# Interface variants of a minibinder against a Thermobifida ATPase domain

The target was a histidine kinase/HSP90-like ATPase domain-containing protein from Thermobifida.

Target sequence: MSLHAAHPLHPTQSARARWFPGRPGSISQVRRFIAEELPSHPRQDDAILLTSELATNAIEHTRSGQHGDGFFVTVEHTCTEIVRITVHDSGNRQQTPHVTKPETDDEHGRGLFIVDALADRWGSRKGWHGQETWFEI

Starting binder sequence: EPYILTPEQKEAIRETARKLFKKYPKRPGEYIIDYAFRINDLVVKQFGGGLSKDDKIDLFMQAVMILFEVLREQ

The predicted pose of the binder on its target:
């Protein structure tokens, strides 16, 4: 499958961001944050599910799960009903991405499978400061 | 060991962010997170001299939250 032509950008009207400690206890706070930001959205439950999966992955697989580290979640509202949600973590500060990355097991890979199945669009990128994974619904 | 901004540093970053957002406006159709990251790279360049890579990451993460606060005020 070849990717061609940039899709039209969605004009963004507002964004909210919140920092969370990289601990399992933060997941309930992430769910509440999404519910508060999307109080009447018809796909609120999907948004909560997908954000919870990405936040859990950030806690379990990156330095965000270490003491003193965390992650943040951004909710961007567009001029349509579409909302972009991003989970940004510190990533592996001391590792670079490479083909010999530890193989993720089926449980951890499930989160991205679910995002791919339910989101209208999604993507990820890495930078010097960490990694972000976003989805739109 | 985490690099933590002082309240004075946070205020200086906030003032700098206001100036930078005026100087470099958001592009049409640019997502707000991409815009904030683009401006925050400039903030880290200005405030991060002499910091280790880990300390620059800590600066970036704390500063970007300030930038989102500034963008919300506007």
């Amino acid at each position: 499958m070849s990717l061609h032509a940039a899709h039209p950008l969605h004009p963004t009207q507002s964004a909210r961001a919140r920092w969370f400690p990289g601990r399992p206890g933060s997941i309930s706070q992430v769910r509440r944050f999404i519910a508060e930001e999307l109080p009447s959205h018809p796909r609120q439950d999907d948004a909560i599910l997908l954000t919870s999966e990405l936040a859990t992955n950030a806690i379990e697989h990156t330095r965000s799960g270490q003491h003193g580290d965390g992650f943040f979640v951004t909710v961007e509202h567009t001029c349509t009903e579409i909302v972009r949600i991003t989970v940004h973590d510190s990533g592996n500060r001391q590792q670079t991405p490479h083909v010999t990355k530890p193989e993720t097991d089926d449980e951890h890979g499930r989160g991205l499978f679910i995002v791919d199945a339910l989101a209208d669009r999604w993507g990820s990128r890495k930078g010097w400061h960490g990694q972000e994974t976003w989805f739109e619904i | 060991e985490p690099y933590i901004l002082t309240p004075e540093q946070k205020e200086a970053i906030r003032e700098t962010a206001r100036k930078l957002f005026k100087k470099y406006p958001k592009r049409p159709g640019e997502y707000i997170i991409d815009y904030a990251f683009r401006i925050n790279d400039l903030v880290v360049k200005q405030f991060g001299g002499g910091l280790s890579k880990d300390d620059k990451i800590d600066l970036f993460m704390q500063a970007v939250m300030i930038l989102f606060e500034v963008l919300r005020e506007q």

All structures and binding outcomes were predicted by computation, and none was measured.

## 1. E1L+I33T

Binder E1, in a loop, had no steady target contact. I33, in helix 2, lay against target E76 and T86 and made a backbone hydrogen bond to E76. Carrying both swaps, the binder was predicted to attach far less firmly, so the starting design remained the current lead. No reliable bound structure emerged, and the swaps' effects could not be separated.

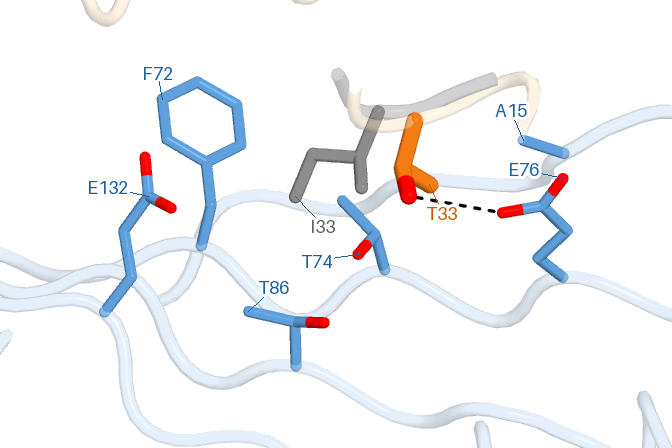
I33T near target T74, E76 and T86, with the old side chain gray, the new one orange and target residues blue. Dashes in these pictures mark polar contacts in a single prediction; some don't hold up in repeat predictions, and the text doesn't count them.

## 2. M65R

Binder M65, in helix 3, rested on target A17, R18 and F72. The swap rendered the binder less potent in predicted binding and was dropped. Its placement was uncertain, but arginine may be poorly suited to a partly nonpolar patch beside the positive target R18.

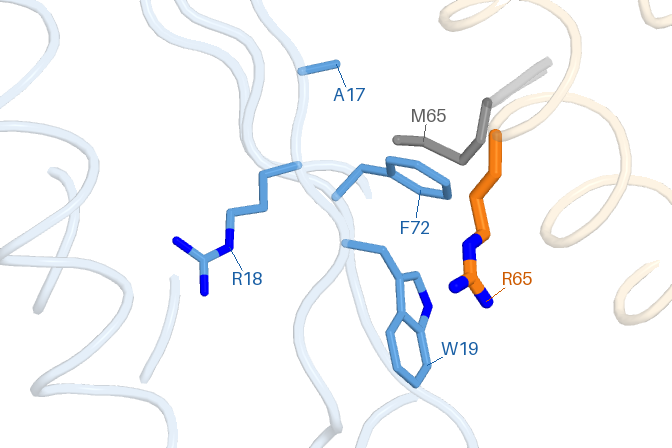
M65R beside target A17, R18, W19 and F72.

## 3. D54R+F68L

In binder helix 3, D54 grazed target R93 and Q94, while F68 covered target A17, F72 and T74. Placed in the current lead, the pair shifted computed binding sharply for the worse. The new contacts were unresolved. Repulsion from target R93 or loss of the aromatic ring could each have contributed.

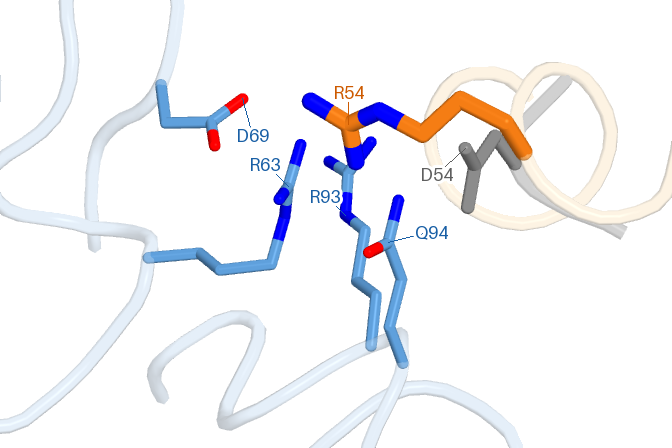
D54R, overlaid on the earlier pose, near target R63, R93 and Q94.

## 4. I33S

This swap put serine in place of binder I33, the helix 2 residue against target E76 and T86. Once it was made, the binder was predicted to bind far more loosely, and the variant was discarded. No dependable complex was obtained. Serine may be too small to fill the space taken by a branched side chain.

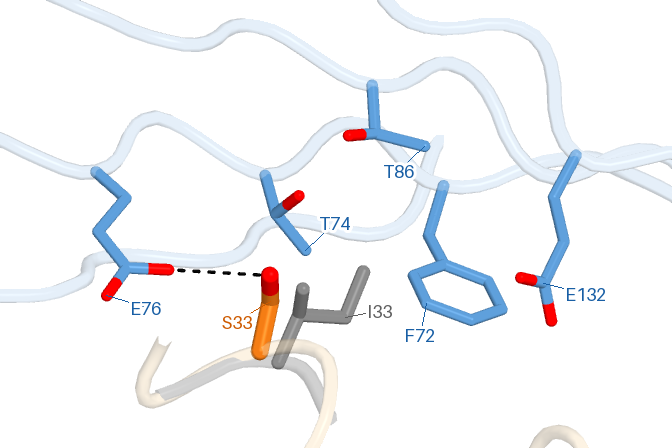
I33S beside target T74, E76 and T86.

## 5. I32D+M65L

Binder I32, in helix 2, touched target T12, S14, A15 and E76, with a backbone hydrogen bond to E76. Binder M65 met target A17, R18 and F72. The variant was expected to bind about as strongly as the current lead, which was retained.

D32 kept the backbone bond and its contacts with target A15 and E76, despite the latter's like charge, while L65 touched only target A17. Elsewhere, binder D54 gained contact with target R93 and binder F68 with target A15, but binder I33 lost its packing against target E76. The backbone bond may matter more than the side chain at position 32, although compensation between the swaps remained possible.

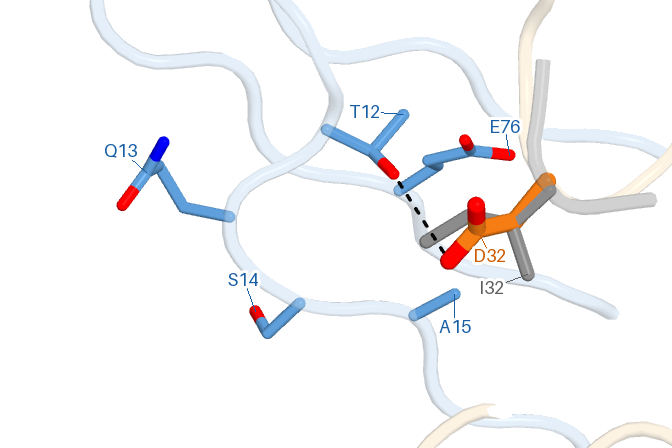
I32D beside target T12, S14, A15 and E76.

## 6. Y31K

Binder loop residue Y31 lay against target T12, E76 and R84 and hydrogen-bonded to R84 and E136. With lysine there, the binder was predicted to attach much less firmly, and the swap was rejected. The variant could not be placed with confidence. Lysine lacks both ring and hydroxyl, and its charge may also have been unwelcome near target R84.

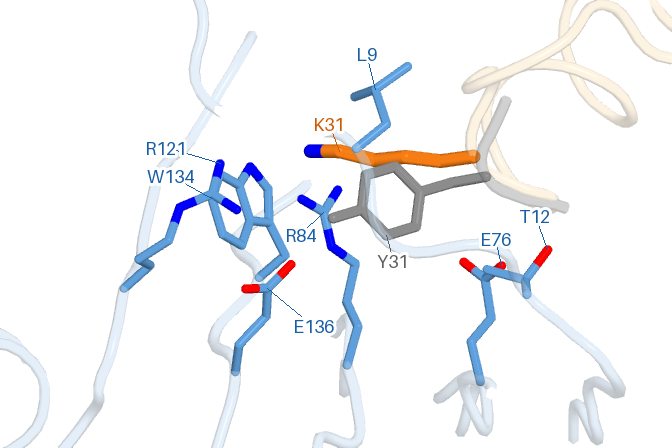
Y31K, overlaid on the earlier pose, near target E76, R84 and E136.

## 7. I57W+D58Q

In binder helix 3, I57 contacted target R93, W128 and H129. D58 formed a salt bridge with target R93 and sat near the like-charged target D69. Together the swaps rendered modelled binding far weaker and were set aside. No trustworthy arrangement was found, leaving crowding by tryptophan and loss of the salt bridge as possible causes.

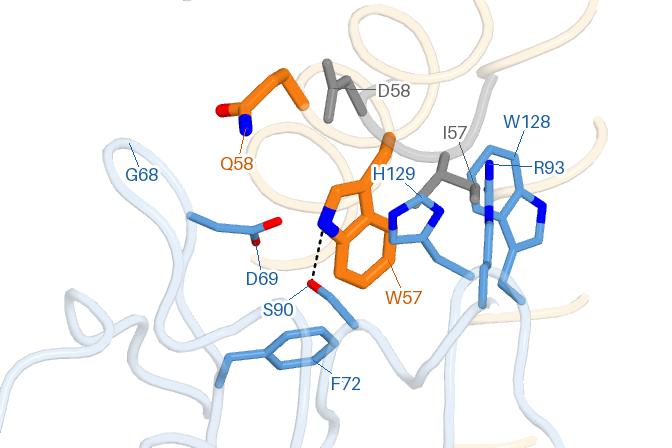
I57W+D58Q near target D69, R93, W128 and H129.

## 8. D54W

Binder D54 made only glancing contact with target R93 and Q94. Introduced into the current lead, tryptophan caused a large unfavorable shift in predicted binding and was not kept. The binding geometry was uncertain. Although peripheral, this position may suit a small acidic residue facing target R93 better than a bulky one.

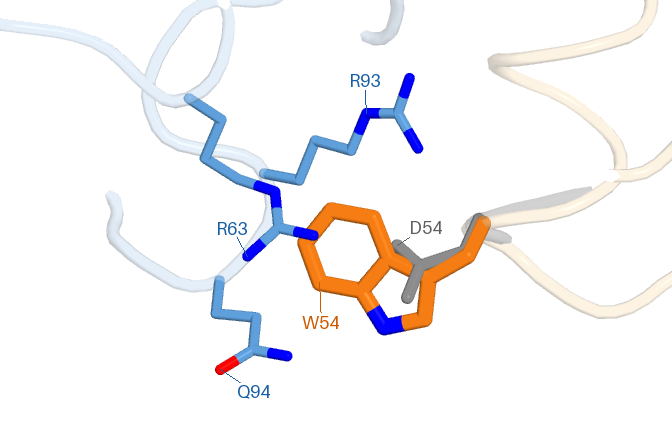
D54W, overlaid on the earlier pose, near target R63, R93 and Q94.

## 9. F37Y

Binder F37, in helix 2, sat among target F72, H88, H129 and E132. Once it became tyrosine, the modelled binder bound far more loosely, and the current lead stood. No firm contacts could be assigned. Tyrosine adds only a hydroxyl, which suggested that the site lacked room or a suitable hydrogen-bond partner for it.

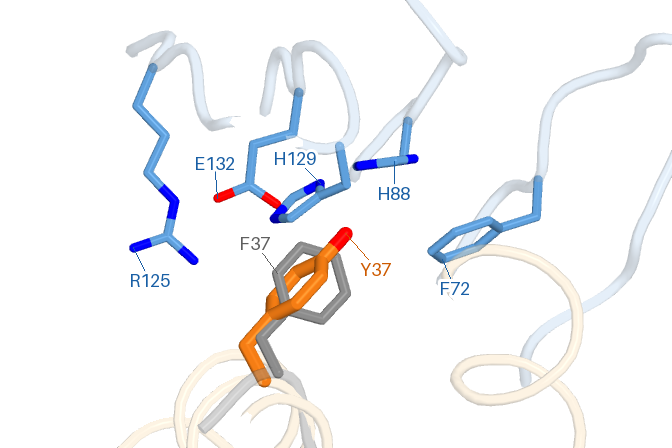
F37Y, overlaid on the earlier pose, among target F72, H88, H129 and E132.

## 10. G29Y+R72D

Binder loop residue G29 brushed target H10, and R72, in helix 3, leaned on target R16 despite their shared charge. The variant was expected to bind far less strongly and was dropped. It had no well-defined bound position. Any benefit from removing the repulsion may have been outweighed by lost packing or by replacing glycine, which permits unusual loop conformations.

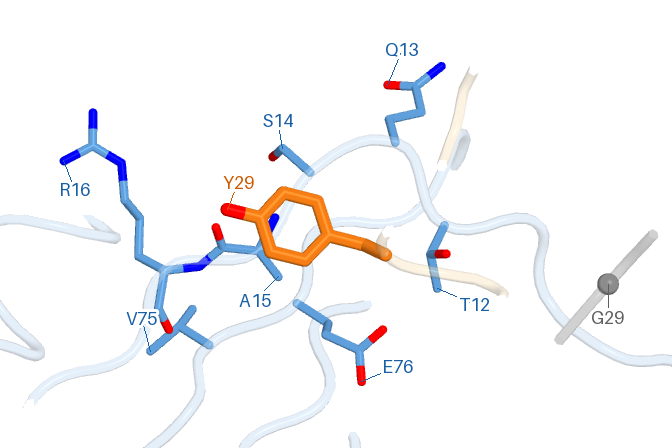
G29Y, overlaid on the earlier pose, near target T12, Q13, S14 and E76.

## 11. F60M+F68K

In binder helix 3, F60 touched target W128 and H129, and F68 touched target A17, F72 and T74. Carrying both swaps, the binder was predicted to hold the target far less firmly, so neither was retained. The complex was too uncertain to interpret. Losing either ring, or placing a charge on a largely nonpolar patch, could have been responsible.

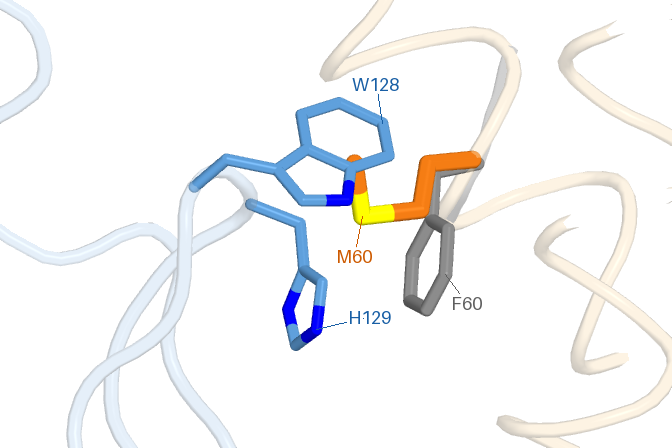
F60M, overlaid on the earlier pose, beside target W128 and H129.

## 12. Y31S+D34R

Binder Y31 hydrogen-bonded to target R84 and E136. D34, in helix 2, formed a salt bridge with target R125, close to the acidic target E132. The pair made the binder less potent in computed binding and was discarded. No reliable pose resulted. Serine probably could not reach tyrosine's partners, and arginine would face a like charge at target R125, but neither effect was isolated.

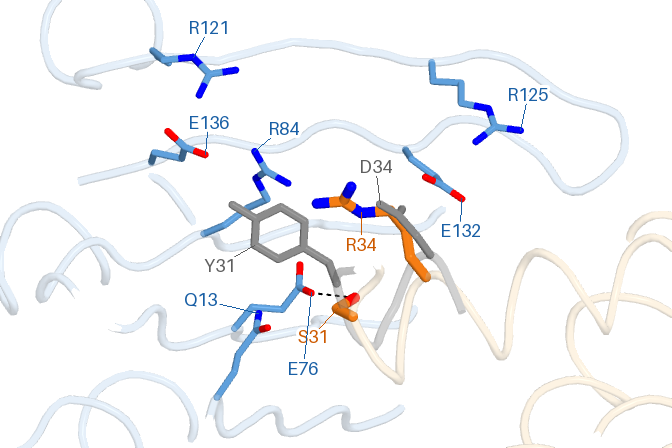
Y31S+D34R near target R84, R125, E132 and E136.

## 13. V44L+F68V

Binder V44, in helix 2, rested on target W128, while F68 spanned target A17, F72 and T74. In the current lead, these swaps shifted predicted binding steeply downward and were rejected. Their contacts could not be established. Every variant lacking F68 had fared much worse, suggesting that its ring mattered, although each carried a second swap.

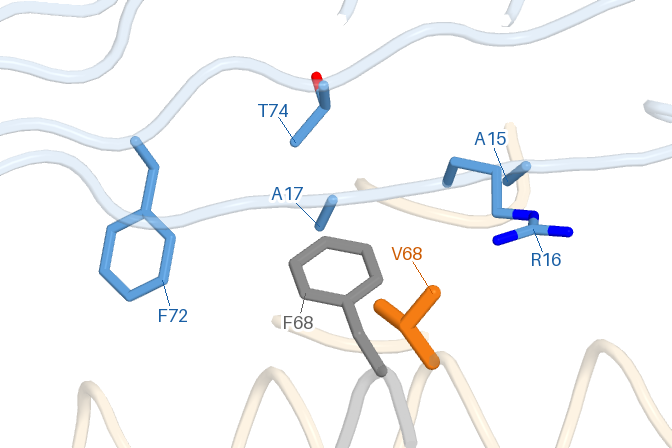
F68V beside target A17, F72 and T74.

## 14. Y31F+F37Y

These swaps removed a hydroxyl from binder Y31, which bonded to target R84 and E136, and added one to binder F37, beside target F72 and H88. Once both were made, predicted binding was far looser, and the current lead was unchanged. No convincing complex emerged. F37Y alone had already caused a large loss, so the effect of Y31F remained unknown.

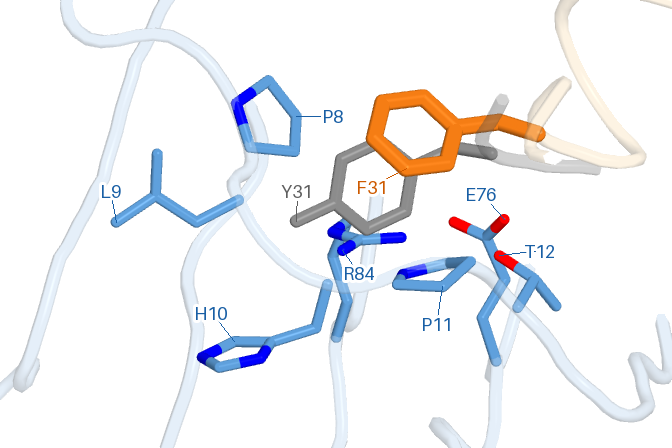
Y31F near target T12, E76 and R84.

## 15. G29F+M65W

Binder G29 scarcely reached target H10, whereas M65 lay across target A17, R18 and F72. The variant was expected to bind much less strongly and was not carried forward. Its docking was uncertain. A large ring may have strained the loop at position 29 or crowded the target strands at position 65.

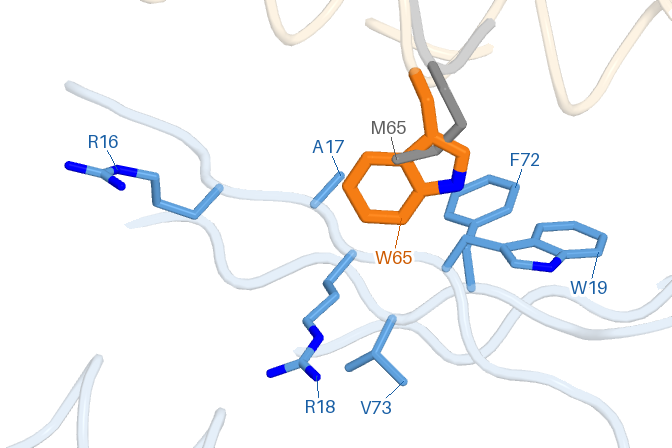
M65W, overlaid on the earlier pose, near target A17, R18, W19 and F72.

## 16. I33T+Q46E

In binder helix 2, I33 contacted target E76 and T86, and Q46 had no persistent target partner. Carrying the pair, the binder was predicted to attach more firmly, and this variant became the current lead.

T33 kept the backbone hydrogen bond to target E76, added another hydrogen bond to it and packed against target T74. E46 made no steady contact. Binder F68 gained target A15, while binder Y31 and M61 lost target T12 and W19, respectively. Threonine plausibly suited the site by combining a hydroxyl with the branching that serine lacks. However, I33T had fared far worse alongside E1L. The contacts did not explain that difference, and neither swap could be credited alone.

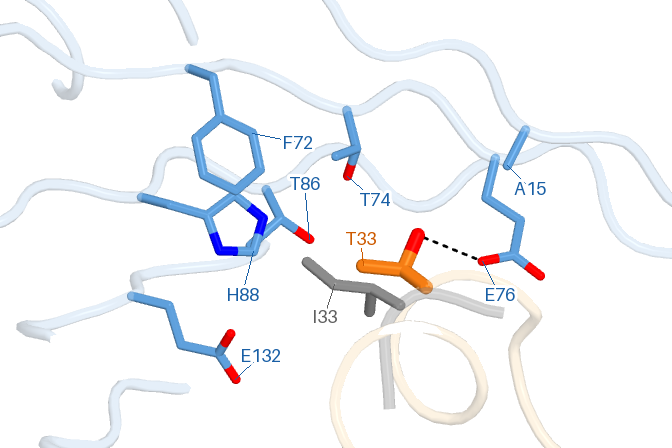
I33T beside target T74, E76 and T86.

## 17. F60W

Binder F60, in helix 3, lay against target W128 and H129. Added to I33T+Q46E, the swap rendered the binder far more potent in predicted binding and was kept. W60 preserved both contacts and also reached target F72 and H88. The larger indole ring probably filled space left open by phenylalanine, bridging the target's loop and strands.

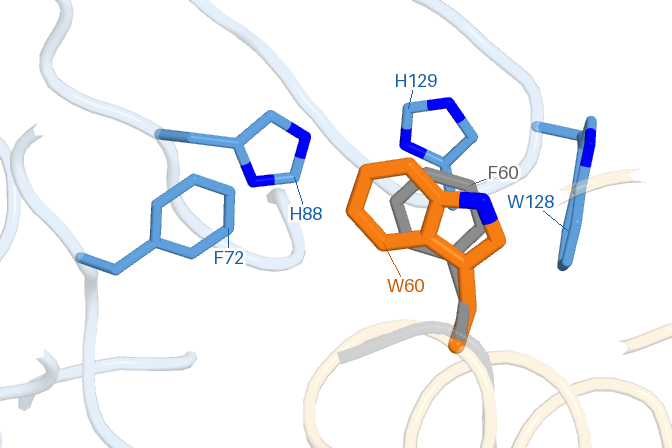
F60W among target F72, H88, W128 and H129.

## Final design and target preferences

The best design carried I33T+Q46E+F60W. It had a confidently modelled interface and was predicted to bind far better than the starting design.

Final binder sequence: EPYILTPEQKEAIRETARKLFKKYPKRPGEYITDYAFRINDLVVKEFGGGLSKDDKIDLWMQAVMILFEVLREQ

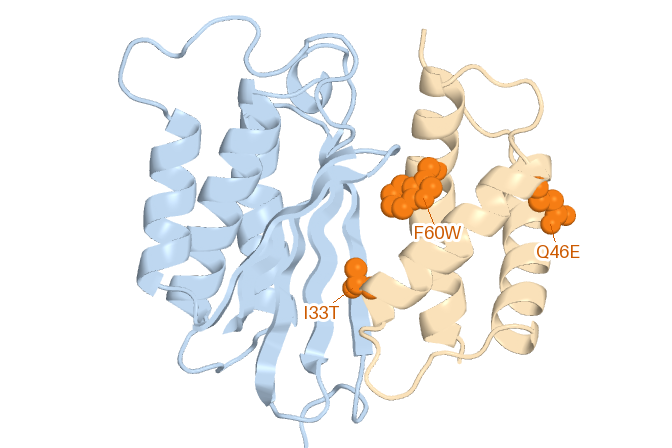
The final complex, with the target pale blue, the binder pale orange and the side chains of I33T+Q46E+F60W as orange spheres.

The predictions favored a closely fitted hydrophobic face over target F72, H88, W128 and H129. Tryptophan at binder position 60 gave the clearest gain, and position 37 preferred phenylalanine to tyrosine. Binder V44, I57, M61 and V64 completed this face, while M65 and F68 extended it toward target A17.

Around that core, the favored design held target E76 through a backbone bond from binder residue 32 and through the branched, polar T33, whose benefit appeared only together with E46. Binder Y31 hydrogen-bonded to target E136, and binder D41 to target W128. Acidic binder residues met target arginines: D34 paired with R125, D54 with R93, and D58 with R63 and R93.

Single swaps argued against lysine at binder position 31, serine at 33, tyrosine at 37, tryptophan at 54 and arginine at 65. Paired swaps suggested, less certainly, avoiding large rings at 29, 57 and 65, and keeping F68 and the acidic residues at 34 and 58.